# Minibinder design against a DUF1540 domain-containing protein

The target is a DUF1540 domain-containing protein from Clostridia.

Target sequence: MGSNLHCSATNCAFNQTGGCYASQIKVEGFDAVITPETYCDTFKDKDNFNMTNYHGDTSLTSTQNISCSANKCTYNSYGACNASHVDINFENSSCETFVAR

Starting binder sequence: SLAHMEFMRKYRAHALQRLSSLRSDVARAEADIARNGESALRRIADLEKHMRTLRSTFEMVMRRMMERMAAQ

A model of the two together, with the target as the first chain:
Amino acid sequence: MGSNLHCSATNCAFNQTGGCYASQIKVEGFDAVITPETYCDTFKDKDNFNMTNYHGDTSLTSTQNISCSANKCTYNSYGACNASHVDINFENSSCETFVAR
Amino acid sequence: SLAHMEFMRKYRAHALQRLSSLRSDVARAEADIARNGESALRRIADLEKHMRTLRSTFEMVMRRMMERMAAQ
């Protein structure tokens, strides 16, 4: 079962087979006008997972669960994302769906 | 501006976490060479490319943000 949010950062503790199981994600992108200037601030390295911060949510995260500070993205609606599909890349967990207005 | 400086600080912290994660992935792939050489070598080469990309992207983003700060 897929959601409309796919994440290639397979070394993230919340990533399972490209799906995200964090309850919410925050994409940072102050003044961003290109994808590399965005990143998922919710990323957590599997090797440094802190059990006291573990959230046992079994639901796939969708674009409805994105908070995004990249205000110049055409899909940004008051800090929420209204894109029909979001891809997060492997290198720096940047938003590949980003389109500057 | 203070907002640009805060973004650069957070970006740097995030990039360092990503780099640390990639180094761990390299270590695991190196251990796999003894068991599955050609496949592990391709994975290491791919991961090393990702590390080079992350470093160059970080430098580019820092430069762009510093330029925007200087323009304000």
């Amino acid at each position: 079962m897929g959601s409309n949010l796919h994440c290639s950062a397979t070394n993230c503790a919340f990533n399972q087979t490209g799906g995200c199981y964090a309850s919410q994600i925050k994409v940072e992108g102050f003044d961003a006008v290109i994808t590399p200037e965005t990143y998922c601030d919710t990323f957590k390295d599997k090797d440094n997972f802190n059990m006291t911060n573990y959230h046992g949510d079994t639901s796939l995260t969708s674009t409805q669960n994105i908070s995004c500070s990249a205000n110049k993205c055409t899909y940004n609606s008051y800090g929420a994302c209204n894109a029909s599909h979001v891809d997060i890349n492997f290198e720096n967990s940047s938003c590949e769906t980003f389109v500057a207005r | 501006s203070l907002a640009h400086m805060e973004f650069m600080r957070k970006y740097r912290a995030h990039a360092l976490q990503r780099l640390s994660s990639l180094r761990s992935d390299v270590a695991r792939a190196e251990a796999d060479i003894a068991r599955n050489g050609e496949s592990a070598l391709r994975r290491i080469a791919d991961l090393e490319k990702h590390m080079r990309t992350l470093r160059s992207t970080f430098e580019m983003v820092m430069r762009r943000m510093m330029e925007r700060m200087a323009a304000q």

All structures and effects on binding described here are computed predictions, not laboratory measurements.

## 1. H14->N

H14->N, in the binder's first helix, is predicted to be harmless, performing about as well as the template (the best design so far, here the starting sequence). Histidine lies against target Y39, F43 and N92 and hydrogen-bonds to S93 and the N92 backbone. Asparagine keeps the Y39 contact and bonds to the target's C40 backbone instead, while binder Q17 gains a bond to the target's D45 backbone. The new bonds may offset the lost ones. The template keeps H14.

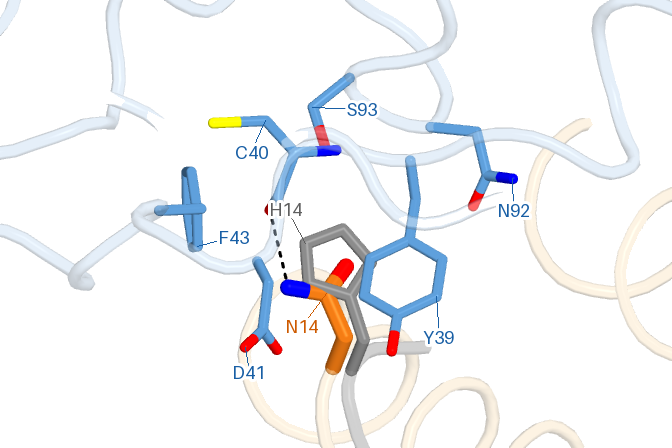
H14->N, with the old side chain in gray, the new one in orange, and target Y39, C40, D41, F43, N92 and S93 in blue. Each close-up shows one of several predicted models, with close polar atoms joined by dashes; the text counts only contacts that most of the models share.

## 2. Q17->N

The substitution Q17->N is predicted to be harmless, with no real gain. Both amides rest against target F43 from the first helix, so shortening the side chain by a carbon appears to preserve what this position supplies. Glutamine stays in the template.

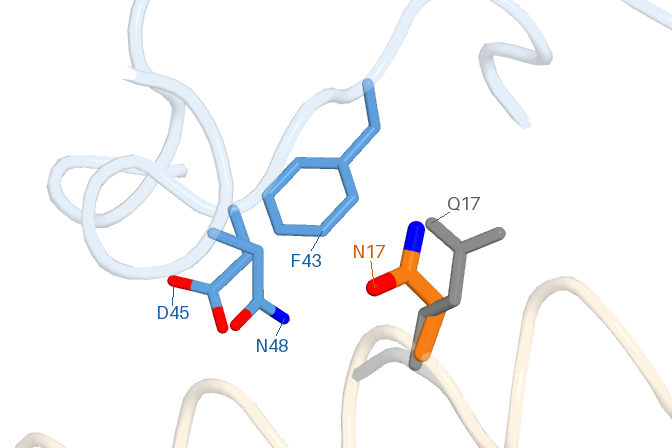
Q17->N beside target F43, D45 and N48.

## 3. A15->P

A15->P is predicted to be harmful. Alanine only grazes target N92, yet with proline the binder cannot be placed reliably on the target. Proline lacks the backbone NH that a helix needs, so it probably distorts the first helix next to binder H14 and R18, which both face the target.

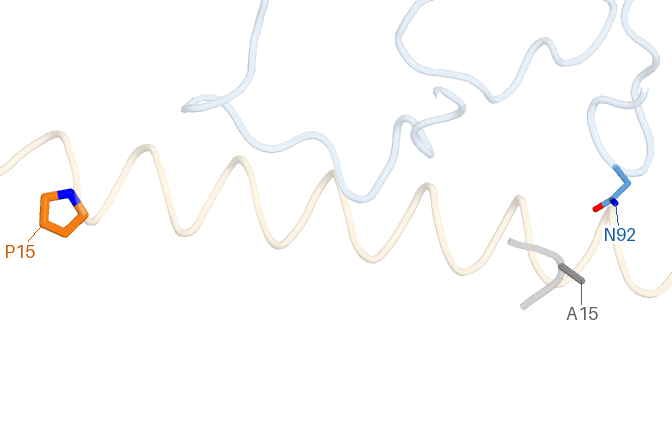
A15->P near target N92, with the candidate overlaid on the template's pose.

## 4. E38->R

In the second helix, E38->R is predicted to be helpful. Neither side chain makes a lasting contact with the target. Elsewhere, binder R64 loses its close packing against target E37, and binder R68 loses its salt bridge to target D31. These contacts do not explain the gain, although a more positive binder might suit this acidic site. The candidate becomes the template.

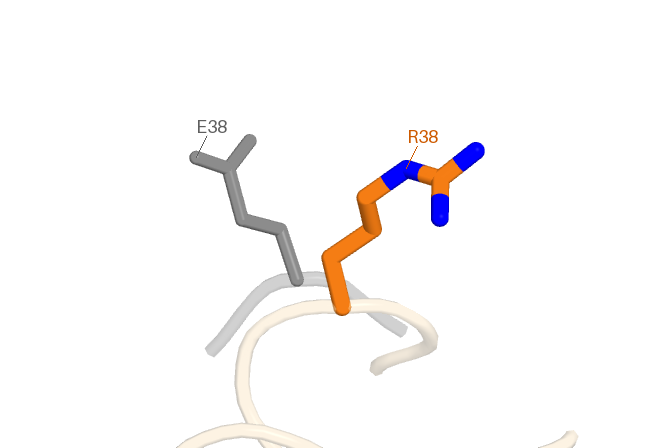
E38->R, with no target residue close enough to be drawn.

## 5. A3->L

A3->L, near the start of the first helix, has a harmful predicted effect. Alanine and leucine both touch target F30, and the larger side chain finds no new partner. The contacts leave the decline unexplained, and A3 is retained.

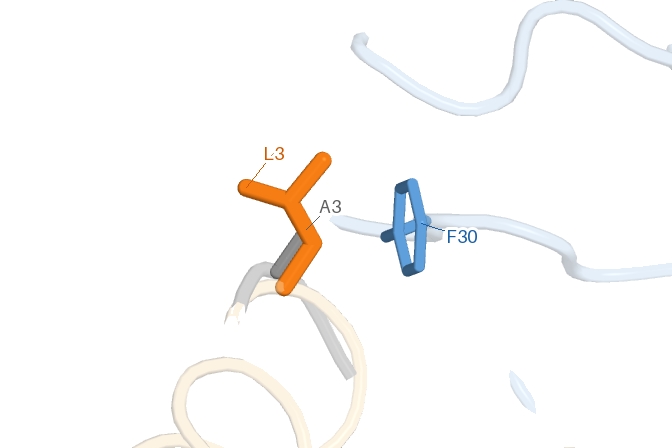
A3->L next to target F30.

## 6. R28->P

The prediction for R28->P is that it is harmful. Arginine, late in the first helix, forms a salt bridge with target D47, whereas proline has no stable partner. Binder D25 also ends up close to target D47, bringing like charges together. The lost bridge, this repulsion and proline's strain on the helix could all contribute.

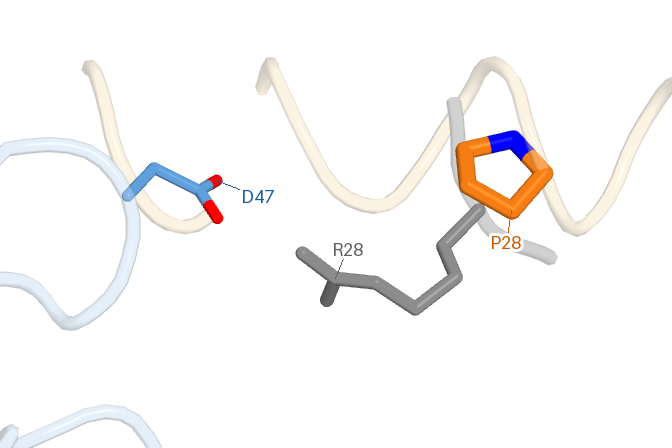
R28->P with target D47.

## 7. R18->L

R18->L, midway along the first helix, is predicted to be very helpful. Arginine lies against target F43 and N92 and hydrogen-bonds to N11 and the backbone of F90 and E91. Leucine gives up those bonds but stays against F43 and N92. A compact hydrophobic side chain plausibly fits beside the aromatic ring without the cost of partly burying a charge.

Other contacts shift too. Binder H4 and K10 settle against target D31 and E28, respectively, and binder Q17 bonds to the target's D45 backbone. Binder L22 leaves target F90, and binder H50 loses a hydrogen bond to target E91. L18 joins R38 in the template.

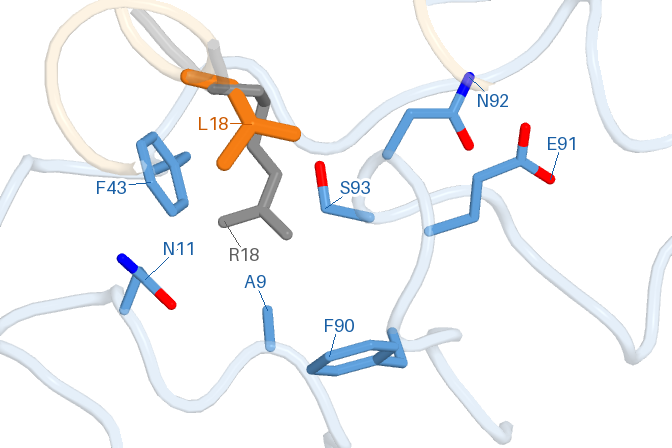
R18->L among target A9, N11, F43, F90, E91, N92 and S93.

## 8. H4->Y

Early in the first helix, H4->Y is predicted to be harmful. Tyrosine touches target F30 and D31 as histidine does, but drops the hydrogen bond to D31. Farther along, binder Y11 loses its bond to target N92, and binder S21 and D25 lose theirs to target N11. The larger ring may nudge the whole helix out of alignment.

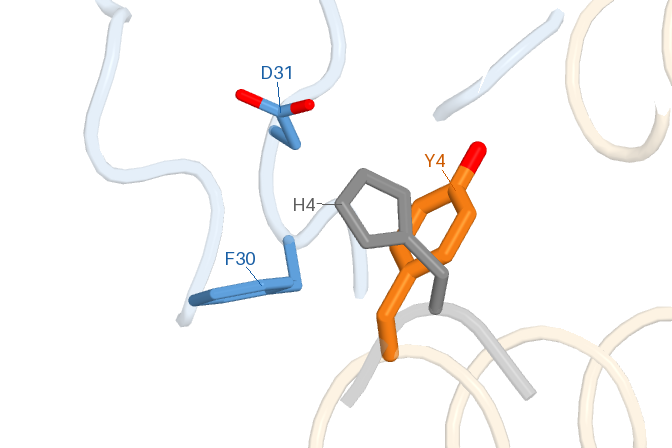
H4->Y beside target F30 and D31.

## 9. Y11->M

Y11->M is predicted to be very harmful. From the first helix, tyrosine rests against target Y39 and hydrogen-bonds to N92 and the P36 backbone. The methionine candidate has no dependable binding orientation. This part of the target seems to need the rigid ring, the hydroxyl or both, and a flexible nonpolar chain offers neither.

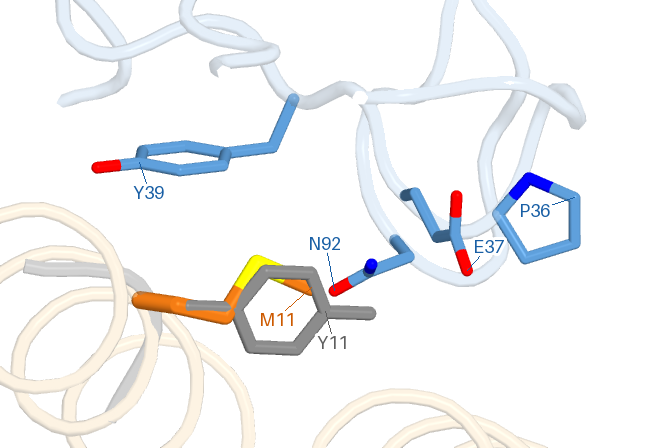
Y11->M with target P36, E37, Y39 and N92.

## 10. L41->A

For L41->A, in the second helix, the predicted effect is strongly harmful. Neither residue consistently reaches the target, so interface contacts give no explanation. Leucine may support the packing between the binder's helices in a way that the smaller alanine cannot.

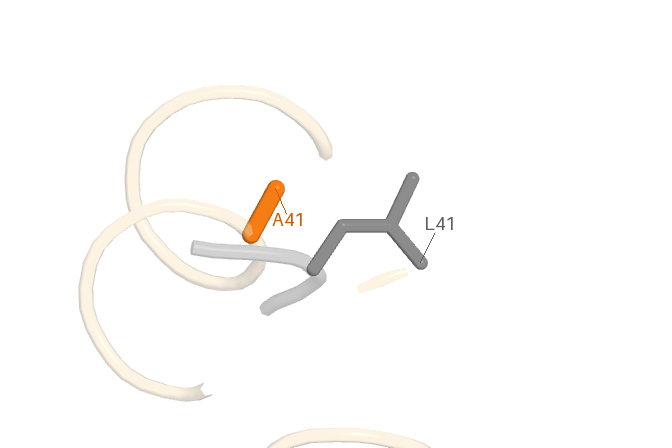
L41->A, with no target residue near enough to show.

## 11. L18->D

L18->D is predicted to be severely harmful. Leucine sits against target F43 and N92, while aspartate leaves the binder's placement uncertain. A short, charged side chain is probably costly to bury beside F43, especially on an acidic surface. The earlier arginine is also charged, but it is positive and has a long nonpolar stem. The template keeps leucine.

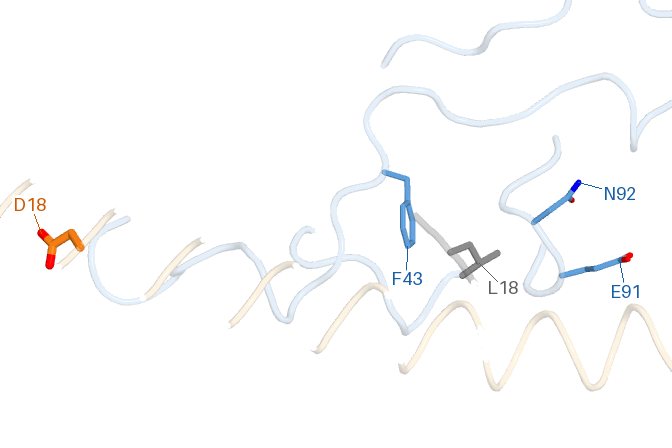
L18->D near target F43, E91 and N92, with the candidate overlaid on the template's pose.

## 12. D25->G

The first-helix substitution D25->G is predicted to be very harmful. Aspartate hydrogen-bonds to target N11, and glycine has no side chain with which to do so. Binder R64 regains its packing against target E37, but this evidently does not compensate. Beyond removing the bond, glycine may loosen the helix through its backbone flexibility.

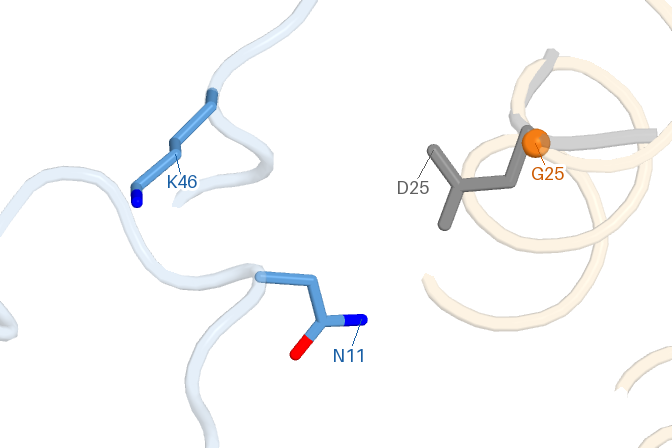
D25->G beside target N11 and K46.

## 13. H4->M

H4->M comes out as harmful in the prediction. Methionine keeps the contact with target F30 but neither touches nor hydrogen-bonds to D31. Binder R68 recovers its salt bridge to target D31 without rescuing the candidate. As with tyrosine, the missing histidine hydrogen bond is a likely cause.

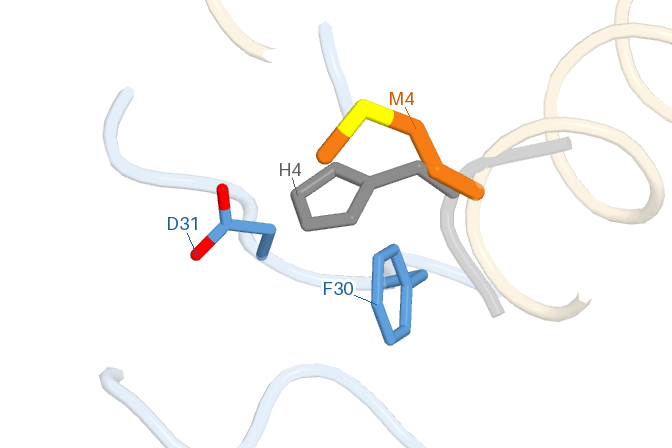
H4->M with target F30 and D31.

## 14. H50->K

H50->K, in the second helix, is predicted to be helpful. Histidine contacts target F90 and E91 and bonds to the E91 backbone. Lysine lies against F90 alone, with no salt bridge to E91. Binder L22 returns to target F90, while binder H4 loses its packing against target D31 but keeps the hydrogen bond. The flexible lysine stem may allow better nonpolar coverage of F90 together with L22. K50 is carried into the template.

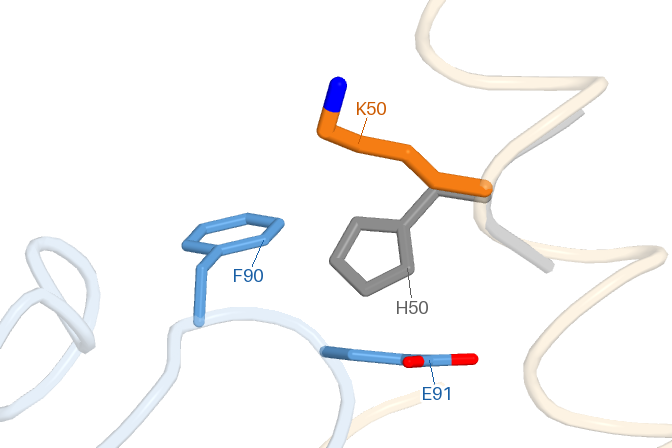
H50->K next to target F90 and E91.

## 15. H4->V

On this template, H4->V is predicted to be very harmful. Valine still meets target F30 but cannot hydrogen-bond to D31 through its side chain. It also branches close to the backbone, which suits helices poorly and may explain why the penalty is larger than for tyrosine or methionine.

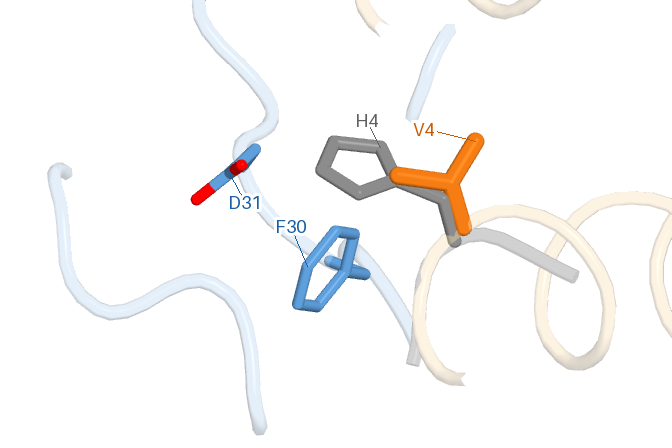
H4->V beside target F30 and D31.

## 16. H4->M

H4->M, now made with K50 in place, is again predicted to be harmful. This time methionine touches both target F30 and D31. Binder Y11 also gains contact with target E37, and binder R68 forms a salt bridge with target D31. The hydrogen bond from position 4 is still absent, as with every replacement tried there, which suggests that added contact does not make up for it.

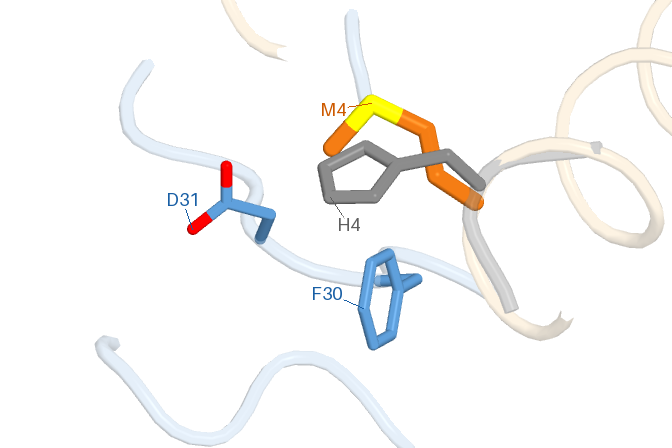
H4->M alongside target F30 and D31.

## 17. K10->M

K10->M is predicted to be highly harmful. From the first helix, lysine lies along target E28 and forms salt bridges with E28 and D41. Methionine is similar in length but uncharged, and it holds no lasting contact. Binder D25 also loses its bond to target N11, and binder T53 and T57 disengage from target E91. The positive charge appears to help position the binder as a whole.

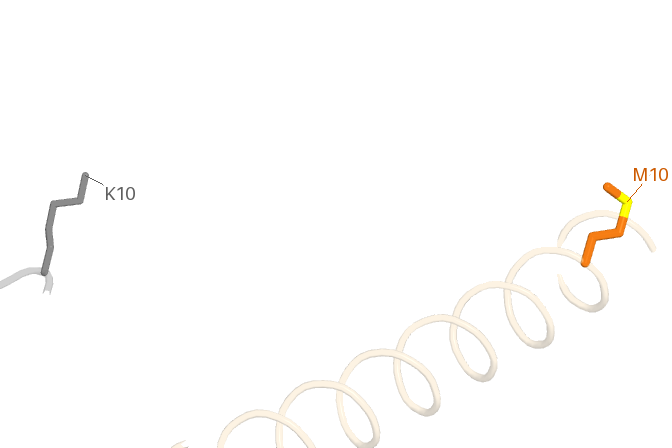
K10->M, with the earlier binder overlaid on the new pose and no target residue close enough to be drawn.

## 18. H14->L

With H14->L, the predicted effect is very harmful. Histidine nestles against target Y39 and F43 while bonding to S93 and the N92 backbone, and the leucine candidate has no reliable docked arrangement. Asparagine, which is about the size of leucine, is tolerated here on the starting design, so the position probably needs a side chain that can form hydrogen bonds.

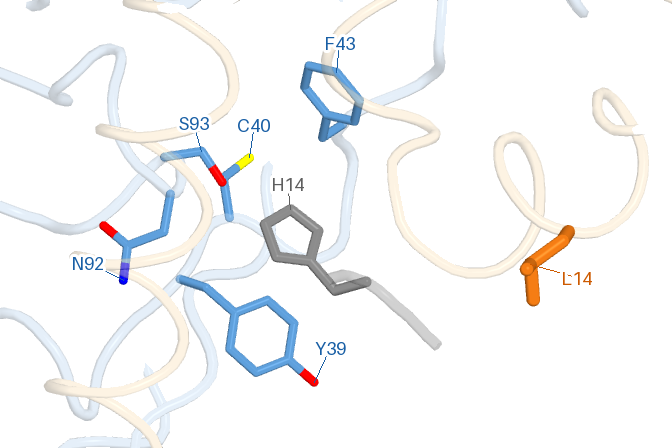
H14->L among target Y39, C40, F43, N92 and S93, with the candidate overlaid on the template's pose.

## 19. Q17->N

Repeated on the current template, Q17->N is predicted to be harmless. Glutamine now contacts target F43 and D45 and bonds to the D45 backbone, whereas asparagine only brushes F43, D45 and N48. Binder T53 and T57 also lose their contacts with target E91. The essentially unchanged outcome suggests that these interactions are dispensable. The template keeps Q17.

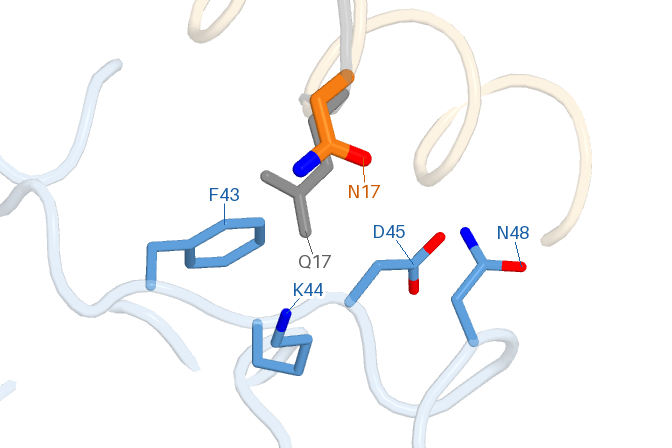
Q17->N with target F43, K44, D45 and N48.

## Final design

The best design carries R18->L/E38->R/H50->K. It is predicted to be far better than the starting binder, and its interface is modelled with confidence.

Final binder sequence: SLAHMEFMRKYRAHALQLLSSLRSDVARAEADIARNGRSALRRIADLEKKMRTLRSTFEMVMRRMMERMAAQ

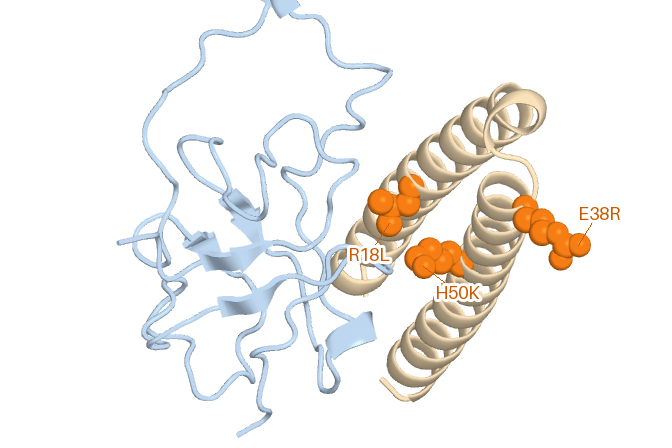
The final complex, with the target in pale blue, the binder in pale orange and the side chains that differ from the start as orange spheres.

## What this target wants from a binder

The predictions favor an interface carried mainly by the binder's first helix, with specific polar partners along its length. Binder H4 hydrogen-bonds to target D31, and the positive K10 pairs with target E28 and D41. Binder Y11 offers a ring to target Y39 and hydrogen bonds to target P36 and N92. Position 14 favors a hydrogen-bonding residue, histidine or asparagine. Farther along, binder D25 and R28 meet target N11 and D47, though their replacements may also have disturbed the helix.

Nonpolar contact is favored beside target F43 and F90. Leucine is the best residue tried at binder position 18, against F43, and binder K50 shares F90 with L22. Position 17 accepts either amide. Away from the interface, the predictions prefer arginine to glutamate at binder position 38 and leucine to alanine at 41.

The predictions argue against proline or glycine within the first helix, aspartate at 18, leucine at 3, and nonpolar replacements at 4, 10, 11 or 14. Tyrosine is also a poor substitute at 4. Hydrogen bonds are best judged site by site, since losing them accompanies a predicted decline at positions 4 and 25 but a predicted gain at 18 and 50.